Side-chain replacements in a minibinder for NAD(+) diphosphatase

The target is NAD(+) diphosphatase from Actinomycetes.

Target sequence: MTDFGLVRTPTFAGAALVRDEPQRQDPDRQKEGWATARVIVVDDEGRAPVVWPDPPPTAEAPAGPWLWTRVGAELAGAPPADALLLGEVDGIAHWAVRGERERAAVGDDPAVRWSNLAVVGAELGPHDSALLAAAVALLGWHERARFCARDGSPTRLINAGWARVCEAESHEEYPRTDPAVIVLVHDGADRMLLGRHRNWPAGRFSVLAGFVEAGESLEACVAREIAEEVGIDVTDIRYLGSQAWPFPRSLMIGYHAVADPEQPLRLDETEICEAMWLTRDDLRTALARGDWRASPGAAGSTGGSTASTGSSGLSGRGEALGEAVPVRLPGPISIARNMIDSWVAAG

Starting binder: MTDKEELQALLNDEKFAARFEKLSGGISPREVERRLRARGLSDKMIYYALMEGFDILEIVSFQSPAARRDFMNQFIEAYVRRAKRYGNN

Computed backbone of the complex, before any changes:
Amino acid sequence: MTDFGLVRTPTFAGAALVRDEPQRQDPDRQKEGWATARVIVVDDEGRAPVVWPDPPPTAEAPAGPWLWTRVGAELAGAPPADALLLGEVDGIAHWAVRGERERAAVGDDPAVRWSNLAVVGAELGPHDSALLAAAVALLGWHERARFCARDGSPTRLINAGWARVCEAESHEEYPRTDPAVIVLVHDGADRMLLGRHRNWPAGRFSVLAGFVEAGESLEACVAREIAEEVGIDVTDIRYLGSQAWPFPRSLMIGYHAVADPEQPLRLDETEICEAMWLTRDDLRTALARGDWRASPGAAGSTGGSTASTGSSGLSGRGEALGEAVPVRLPGPISIARNMIDSWVAAG
Amino acid sequence: MTDKEELQALLNDEKFAARFEKLSGGISPREVERRLRARGLSDKMIYYALMEGFDILEIVSFQSPAARRDFMNQFIEAYVRRAKRYGNN
Repeated sequence: MTDFGLVRTPTFAGAALVRDEPQRQDPDRQKEGWATARVIVVDDEGRAPVVWPDPPPTAEAPAGPWLWTRVGAELAGAPPADALLLGEVDGIAHWAVRGERERAAVGDDPAVRWSNLAVVGAELGPHDSALLAAAVALLGWHERARFCARDGSPTRLINAGWARVCEAESHEEYPRTDPAVIVLVHDGADRMLLGRHRNWPAGRFSVLAGFVEAGESLEACVAREIAEEVGIDVTDIRYLGSQAWPFPRSLMIGYHAVADPEQPLRLDETEICEAMWLTRDDLRTALARGDWRASPGAAGSTGGSTASTGSSGLSGRGEALGEAVPVRLPGPISIARNMIDSWVAAG
Repeated sequence: MTDKEELQALLNDEKFAARFEKLSGGISPREVERRLRARGLSDKMIYYALMEGFDILEIVSFQSPAARRDFMNQFIEAYVRRAKRYGNN
């Protein structure tokens, strides 16, 4: 079995955001840093103001979109009670608040558009994408934690947004994330397994994923999910990396694992309607079709793709040669795509 | 399969169309195609817009069908701007 690692940092993990628990509990330090702080405003639909440059970027000035932020002093004299401290970047405090156009102080600039993290996340730079992901995750938690899970009483925000405490019994609750495994199954050689969820259009494939159950370890979850969805046994379960996925509050935990490709696949058709083993060459063909959601890389150019390239390596697995629906892979925002790219690169 | 054939296969997929329309709060894939084509986008770009829009509509929680429609309208505009950057005009 060839062990391998991710070729790039997962989306949303690229910020130099310093997360400092003492800072969260220190109102004097928070006030001292507020005047120069940067404030991200996120609306009730999870959108933030993003600057979309026009004209398009060039090699000399590669400007993607960037996050519009407000300076703390311009918003208020001190951190508002509802403000959430995300952390520091280069010694500058970064906060998030719920709000709309007026709170963000977005004027009539047509370049500024309210954009959802799922739309803009792969186009933002690594710092901005990670900041917005953290803001969306934390704001979303506060929306769902307004009442104590133990006694039903209202809660209030403490620790600059990193806890809520209930009014009745002073129970503290902390931000939650729901762990899910996402698993690249391969044969230890040149083939990996892809699956198609029953709700996906023909040709749309990805690696397999599932939520960790109460009381379950990550590795046990990997083995269970693969056995449940495609009916095969895996070994050599290895961690690859993780990605915050605040849609609404998942933590995607990437693994690779080894299976004998001669094991018959037995699909759980309530979830998976198709699964197949593909070679690295099959995946290089699929990657060459590209994904317009992110800028095409040199290796991933799709502008010159021909009709005849898509399915040659898939014959005998589902459809006749030359008539198969081409395989389409996840977009670049997802750790699934990063995992596939990384496995292909390792061979 | 050509880009045109691939797009038509997606648009003719009644299961996909029904689910897309439910998730978008009432906007059909054919309506998206019509709007994007009127903006000069190629078959390939329309196909990817439908796939990307579908992926986002499946993963993001929206408060109402109206919020889903508002998102889809804004996504179409964002996608047109991205297409202009890659020179499909």

All structures and binding effects here are computed predictions, not experimental measurements.

The first mutant carries K44I, in the binder's fourth helix, where the lysine rests against target W292. Would you keep it or drop it?

Prediction: Either way; modelled binding hardly moves. The isoleucine meets target R289 instead, and the binder shifts, making some contacts and losing another. The starting design stays.

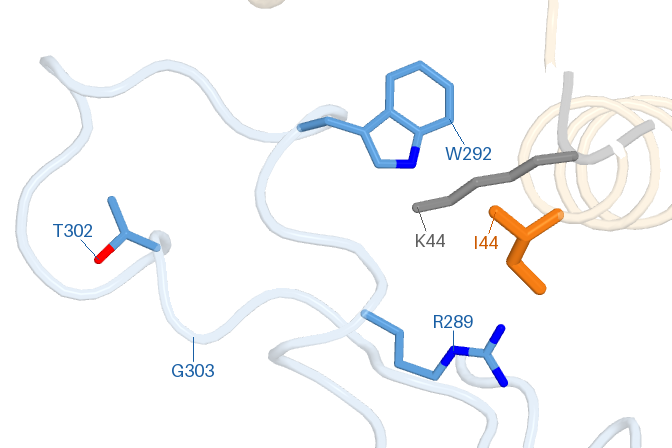
K44I near target R289 and W292, with the old side chain gray, the new one orange and target residues blue. Each close-up shows one of several predicted models, with close polar atoms joined by dashes; only those that persist from model to model count as bonds in the text.

In the same helix, binder Y48 lies against target G290 and W292 and hydrogen-bonds to the backbone of R289 and G290, while binder D55 forms a salt bridge with target R204. Could Y48L with D55E cost the binder some grip?

Prediction: No, the computed grip tightens, and both replacements carry forward. Leucine still touches target G290 and W292, without the hydrogen bonds. Glutamate, one carbon longer than aspartate, lies along target R204 and hydrogen-bonds to the G331 backbone. That reach may help, but neither replacement can be credited alone.

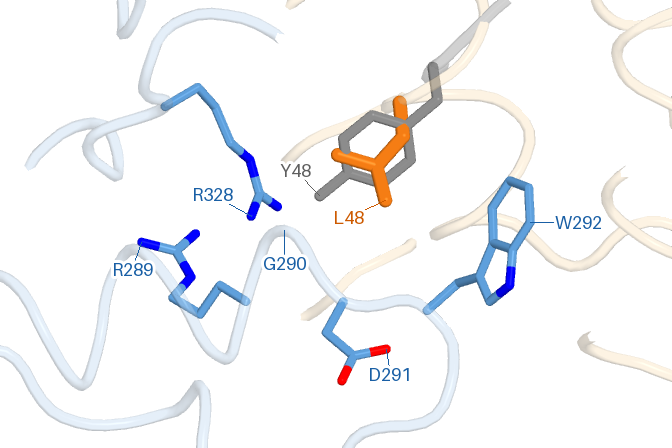
Y48L beside target R289, G290 and W292.

Binder R81, in helix 5, touches target W52 and sits near another positive charge, target R113. Is R81Y a gain-of-affinity replacement?

Prediction: Yes, expected affinity improves, and Y81 joins the best design so far. It settles among target W52, P53, P56 and P65 and hydrogen-bonds to the P53 backbone. Aromatic rings pair well with tryptophan and proline, and removing the charge repulsion probably helps too.

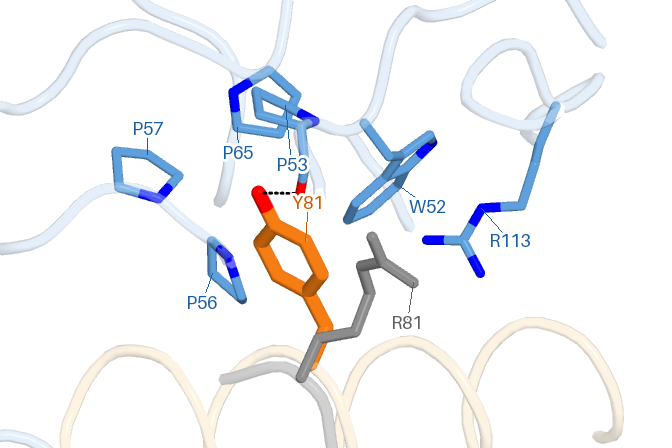
R81Y among target W52, P53, P56, P65 and R113.

F62, in a binder loop, only grazes target N116. Would you keep F62Y?

Prediction: Keep it; modelled binding improves, so Y62 stays. The tyrosine leans on target F247 and P248, and binder E58 takes over from E55 in the salt bridge to target R204. No hydrogen bond to the target appears for the added hydroxyl, so better seating of the ring is a plausible cause.

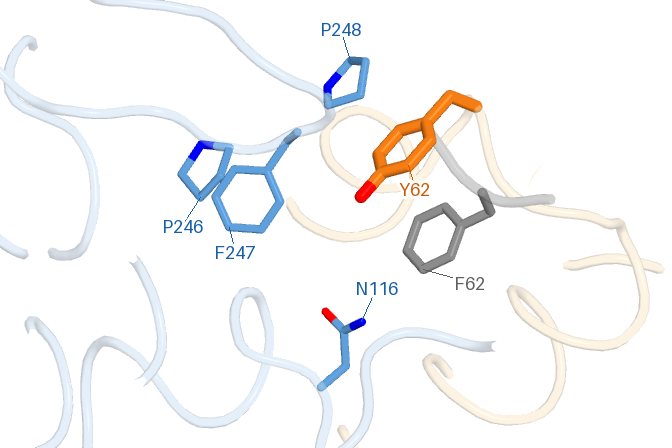
F62Y with target N116, F247 and P248.

Binder Y81 now contacts target W52 and P53, with its hydrogen bond to the P53 backbone. Could Y81M weaken the binder's hold?

Prediction: Yes, the computed hold loosens, and tyrosine stays. Methionine merely brushes target R113, and binder R85 loses touch with target P56 and P57. Since methionine is also uncharged, this patch seems to reward the tyrosine's ring or hydroxyl beyond simple charge removal.

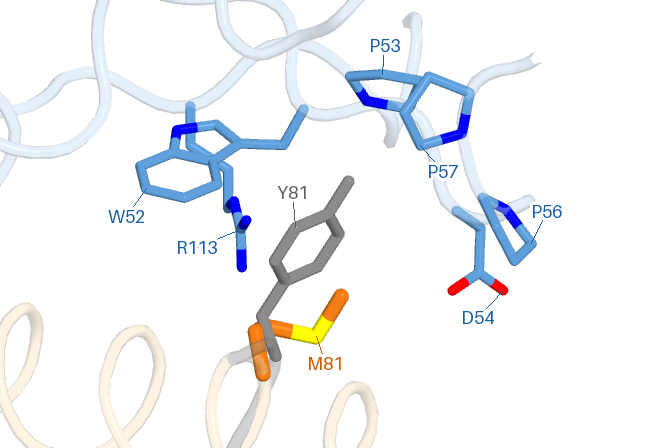
Y81M near target W52, P53 and R113.

In helix 5, binder F71 presses against target R47 and N116. Does F71V raise predicted affinity?

Prediction: Yes, it rises, and V71 is carried forward. The smaller valine retains only target N116, and binder K84 and R85 each lose an interaction. The contacts do not explain the gain, though the bulky ring may have been an awkward fit.

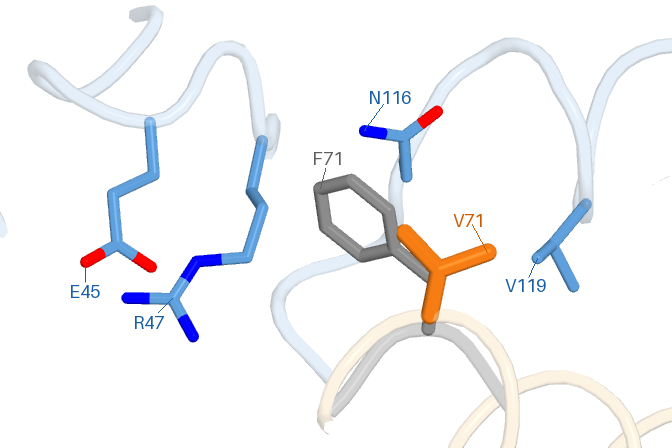
F71V beside target R47 and N116.

Binder M45, in helix 4, rests on target W292. Is M45E one to keep or drop?

Prediction: Either would do; computed binding is about level, and M45 remains. Glutamate finds no lasting partner, while binder Y81 and R85 pick up target P57. The methionine's contact may be dispensable, or offset by those gains.

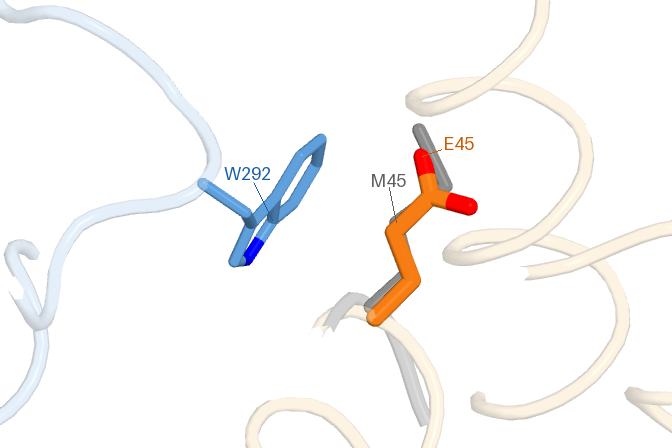
M45E and target W292.

Over in helix 1, binder L10 makes only glancing contact with target P201. Could L10M cost any grip?

Prediction: No, the modelled grip is much as before, and L10 stays. Methionine has no consistent contact with the target, suggesting that this position contributes little directly.

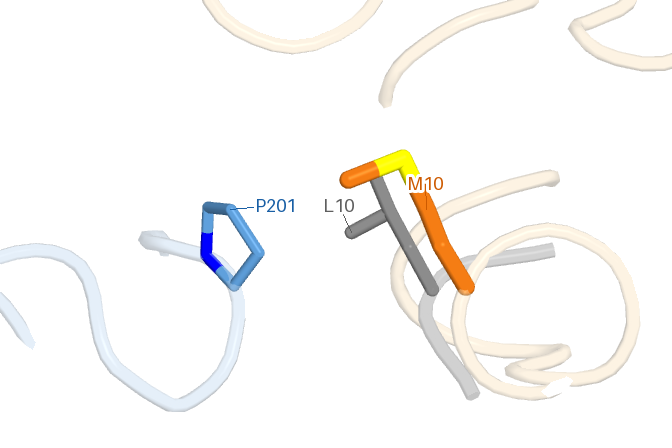
L10M and target P201.

In helix 5, binder Q74 touches target S115 and V119 and hydrogen-bonds to the N116 backbone, while binder K84 skims target P56. Do Q74E and K84R together gain affinity?

Prediction: No, expected affinity is essentially unchanged, and neither is adopted. Binder E74 keeps the backbone bond and pairs with target R47, and binder R84 pairs with target D54. These salt bridges may only repay the cost of drawing charged groups away from water.

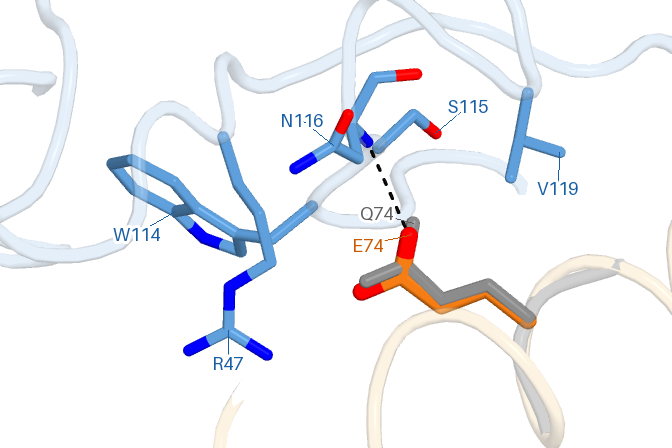
Q74E among target R47, S115, N116 and V119.

In helix 4, binder K44 now hydrogen-bonds to the backbone of target D291. Binder E58 has a hydrogen bond to target W200 and a salt bridge to target R204. Would you keep K44L with E58Y?

Prediction: It makes little difference to modelled binding, so the best design so far stands. Both new side chains only graze the target. Binder E55 resumes its salt bridge with target R204, which may cushion the losses.

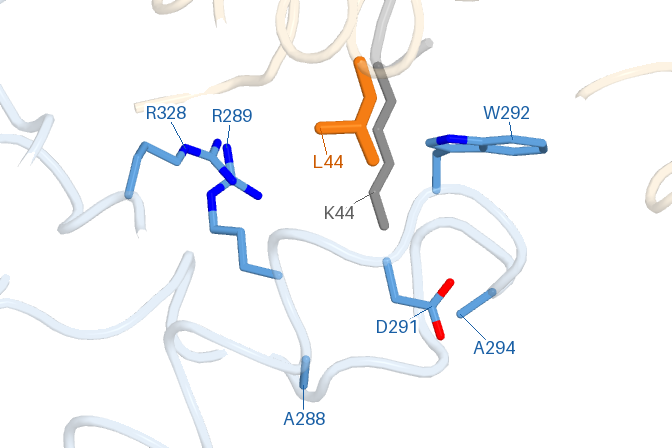
K44L near target R289, D291, W292 and R328.

Binder F75, in helix 5, scarcely reaches target V119. Could F75Y loosen the grip?

Prediction: No, the computed grip holds about steady, and the replacement is set aside. Tyrosine touches target V119 just as lightly, so its hydroxyl appears to add nothing. Binder E6 and Y47 lose their contacts with target R328 at no evident net cost.

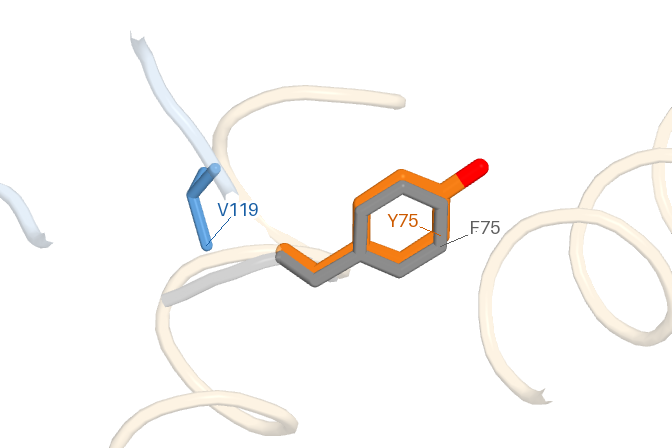
F75Y beside target V119.

K84E reverses the charge of the binder lysine that skims target P56. Is this a gain-of-affinity replacement?

Prediction: No, modelled affinity stays about the same, and K84 remains. Glutamate makes no stable contact. With lysine, arginine and glutamate all tolerated, charge here seems unimportant.

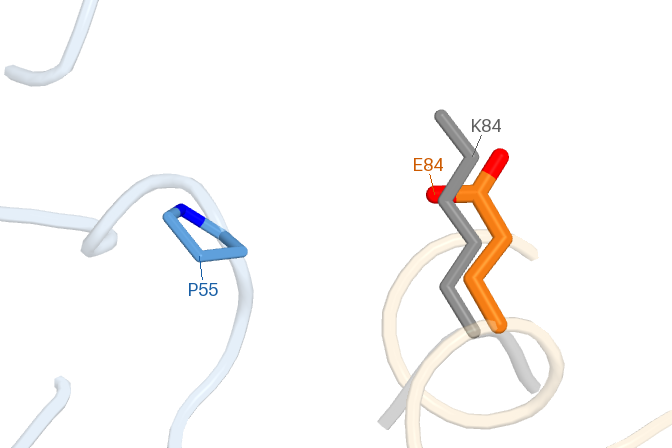
K84E near target P55.

Binder M51, in helix 4, lies against target P201, R204 and R328. Binder R82, in helix 5, forms a salt bridge with target E123 and touches W292. Would you keep or drop M51D with R82Y?

Prediction: Either way; expected binding barely changes, and the pair is left out. The aspartate forms salt bridges with target R204 and R328, while the tyrosine contacts target W52, P57 and W292 and hydrogen-bonds to E123. Losses elsewhere, including binder E6's bridge to target R328, may cancel the gains, or one replacement may mask the other.

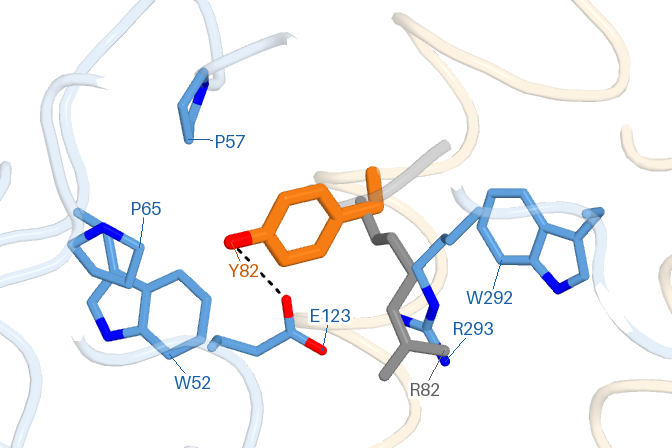
R82Y among target W52, P57, E123 and W292.

In helix 5, binder A78 touches target W52, and binder F75 still only brushes target V119. Could F75V with A78L cost the binder some grip?

Prediction: No, the computed grip strengthens, and both are kept. Binder V75 remains marginal, but L78 spans target W52, V119 and E123. Binder I56 and I59 gain contacts with target V119 and A118, although binder Y81 lets go of target P53. Leucine plausibly fills space that alanine left open, but it is not tested alone.

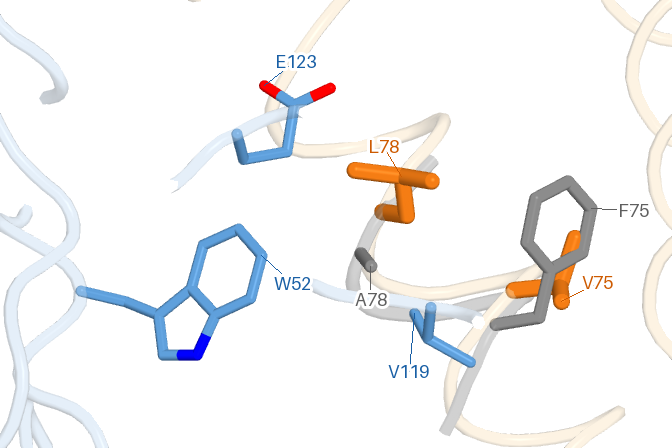
A78L and F75V with target W52, V119 and E123.

E58Q removes the charge from the binder glutamate that bonds with target W200 and R204. Does it improve predicted affinity?

Prediction: No, it stays roughly level, and E58 is retained. Glutamine preserves the hydrogen bond to target W200, and binder E55 again picks up the bridge to target R204, probably compensating.

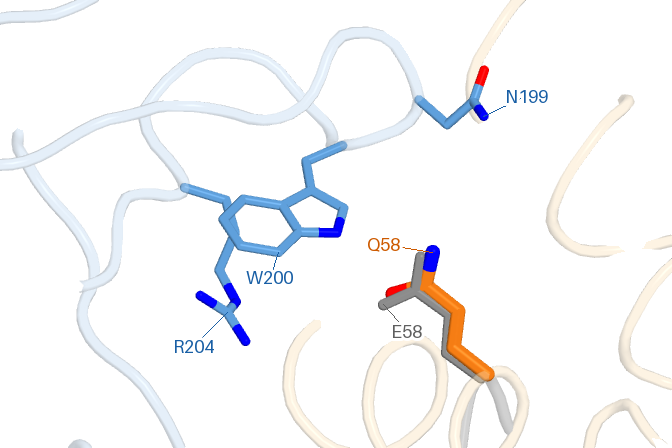
E58Q beside target W200 and R204.

Binder E14, in helix 2, has no regular contact with the target, while binder Q63, in a loop, hydrogen-bonds to the backbone of target E45. Would you keep E14P with Q63M?

Prediction: Either choice gives similar modelled binding, and neither replacement goes forward. Proline likewise finds no partner, and methionine lightly touches target E45 and N116. The lost hydrogen bond may matter little, or be balanced by binder D70 no longer sitting near the like charge of target E45.

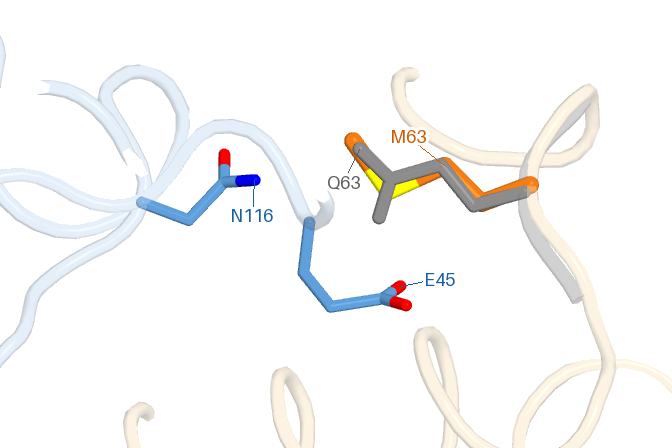
Q63M near target E45 and N116.

The best design overall carries Y48L, D55E, F62Y, F71V, F75V, A78L and R81Y, and is predicted to bind far better than the start.

Final binder: MTDKEELQALLNDEKFAARFEKLSGGISPREVERRLRARGLSDKMIYLALMEGFEILEIVSYQSPAARRDVMNQVIELYVYRAKRYGNN

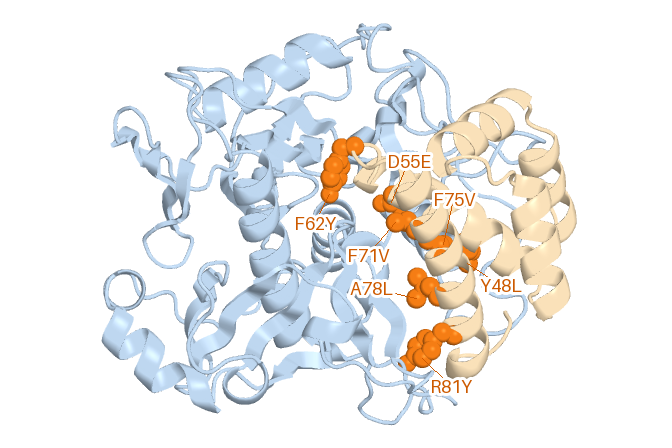
The final complex, with the target pale blue, the binder pale orange and side chains that differ from the start as orange spheres.

Against this target, the predictions favor well-fitted aromatic and nonpolar side chains. They prefer tyrosine at binder position 81, against target W52 and nearby prolines, and at binder position 62, against target F247 and P248. At binder position 71, valine fares better than phenylalanine. Two binder combinations are favored as pairs: L78 with V75, by target W52 and V119, and L48 with E55, by target W292 and R204. An acid near target R204 recurs, and binder position 55 or 58 seems able to supply it.

The predictions argue against arginine or methionine at binder position 81. They also give little reason to chase extra salt bridges or to tune peripheral binder positions such as 10 and 84.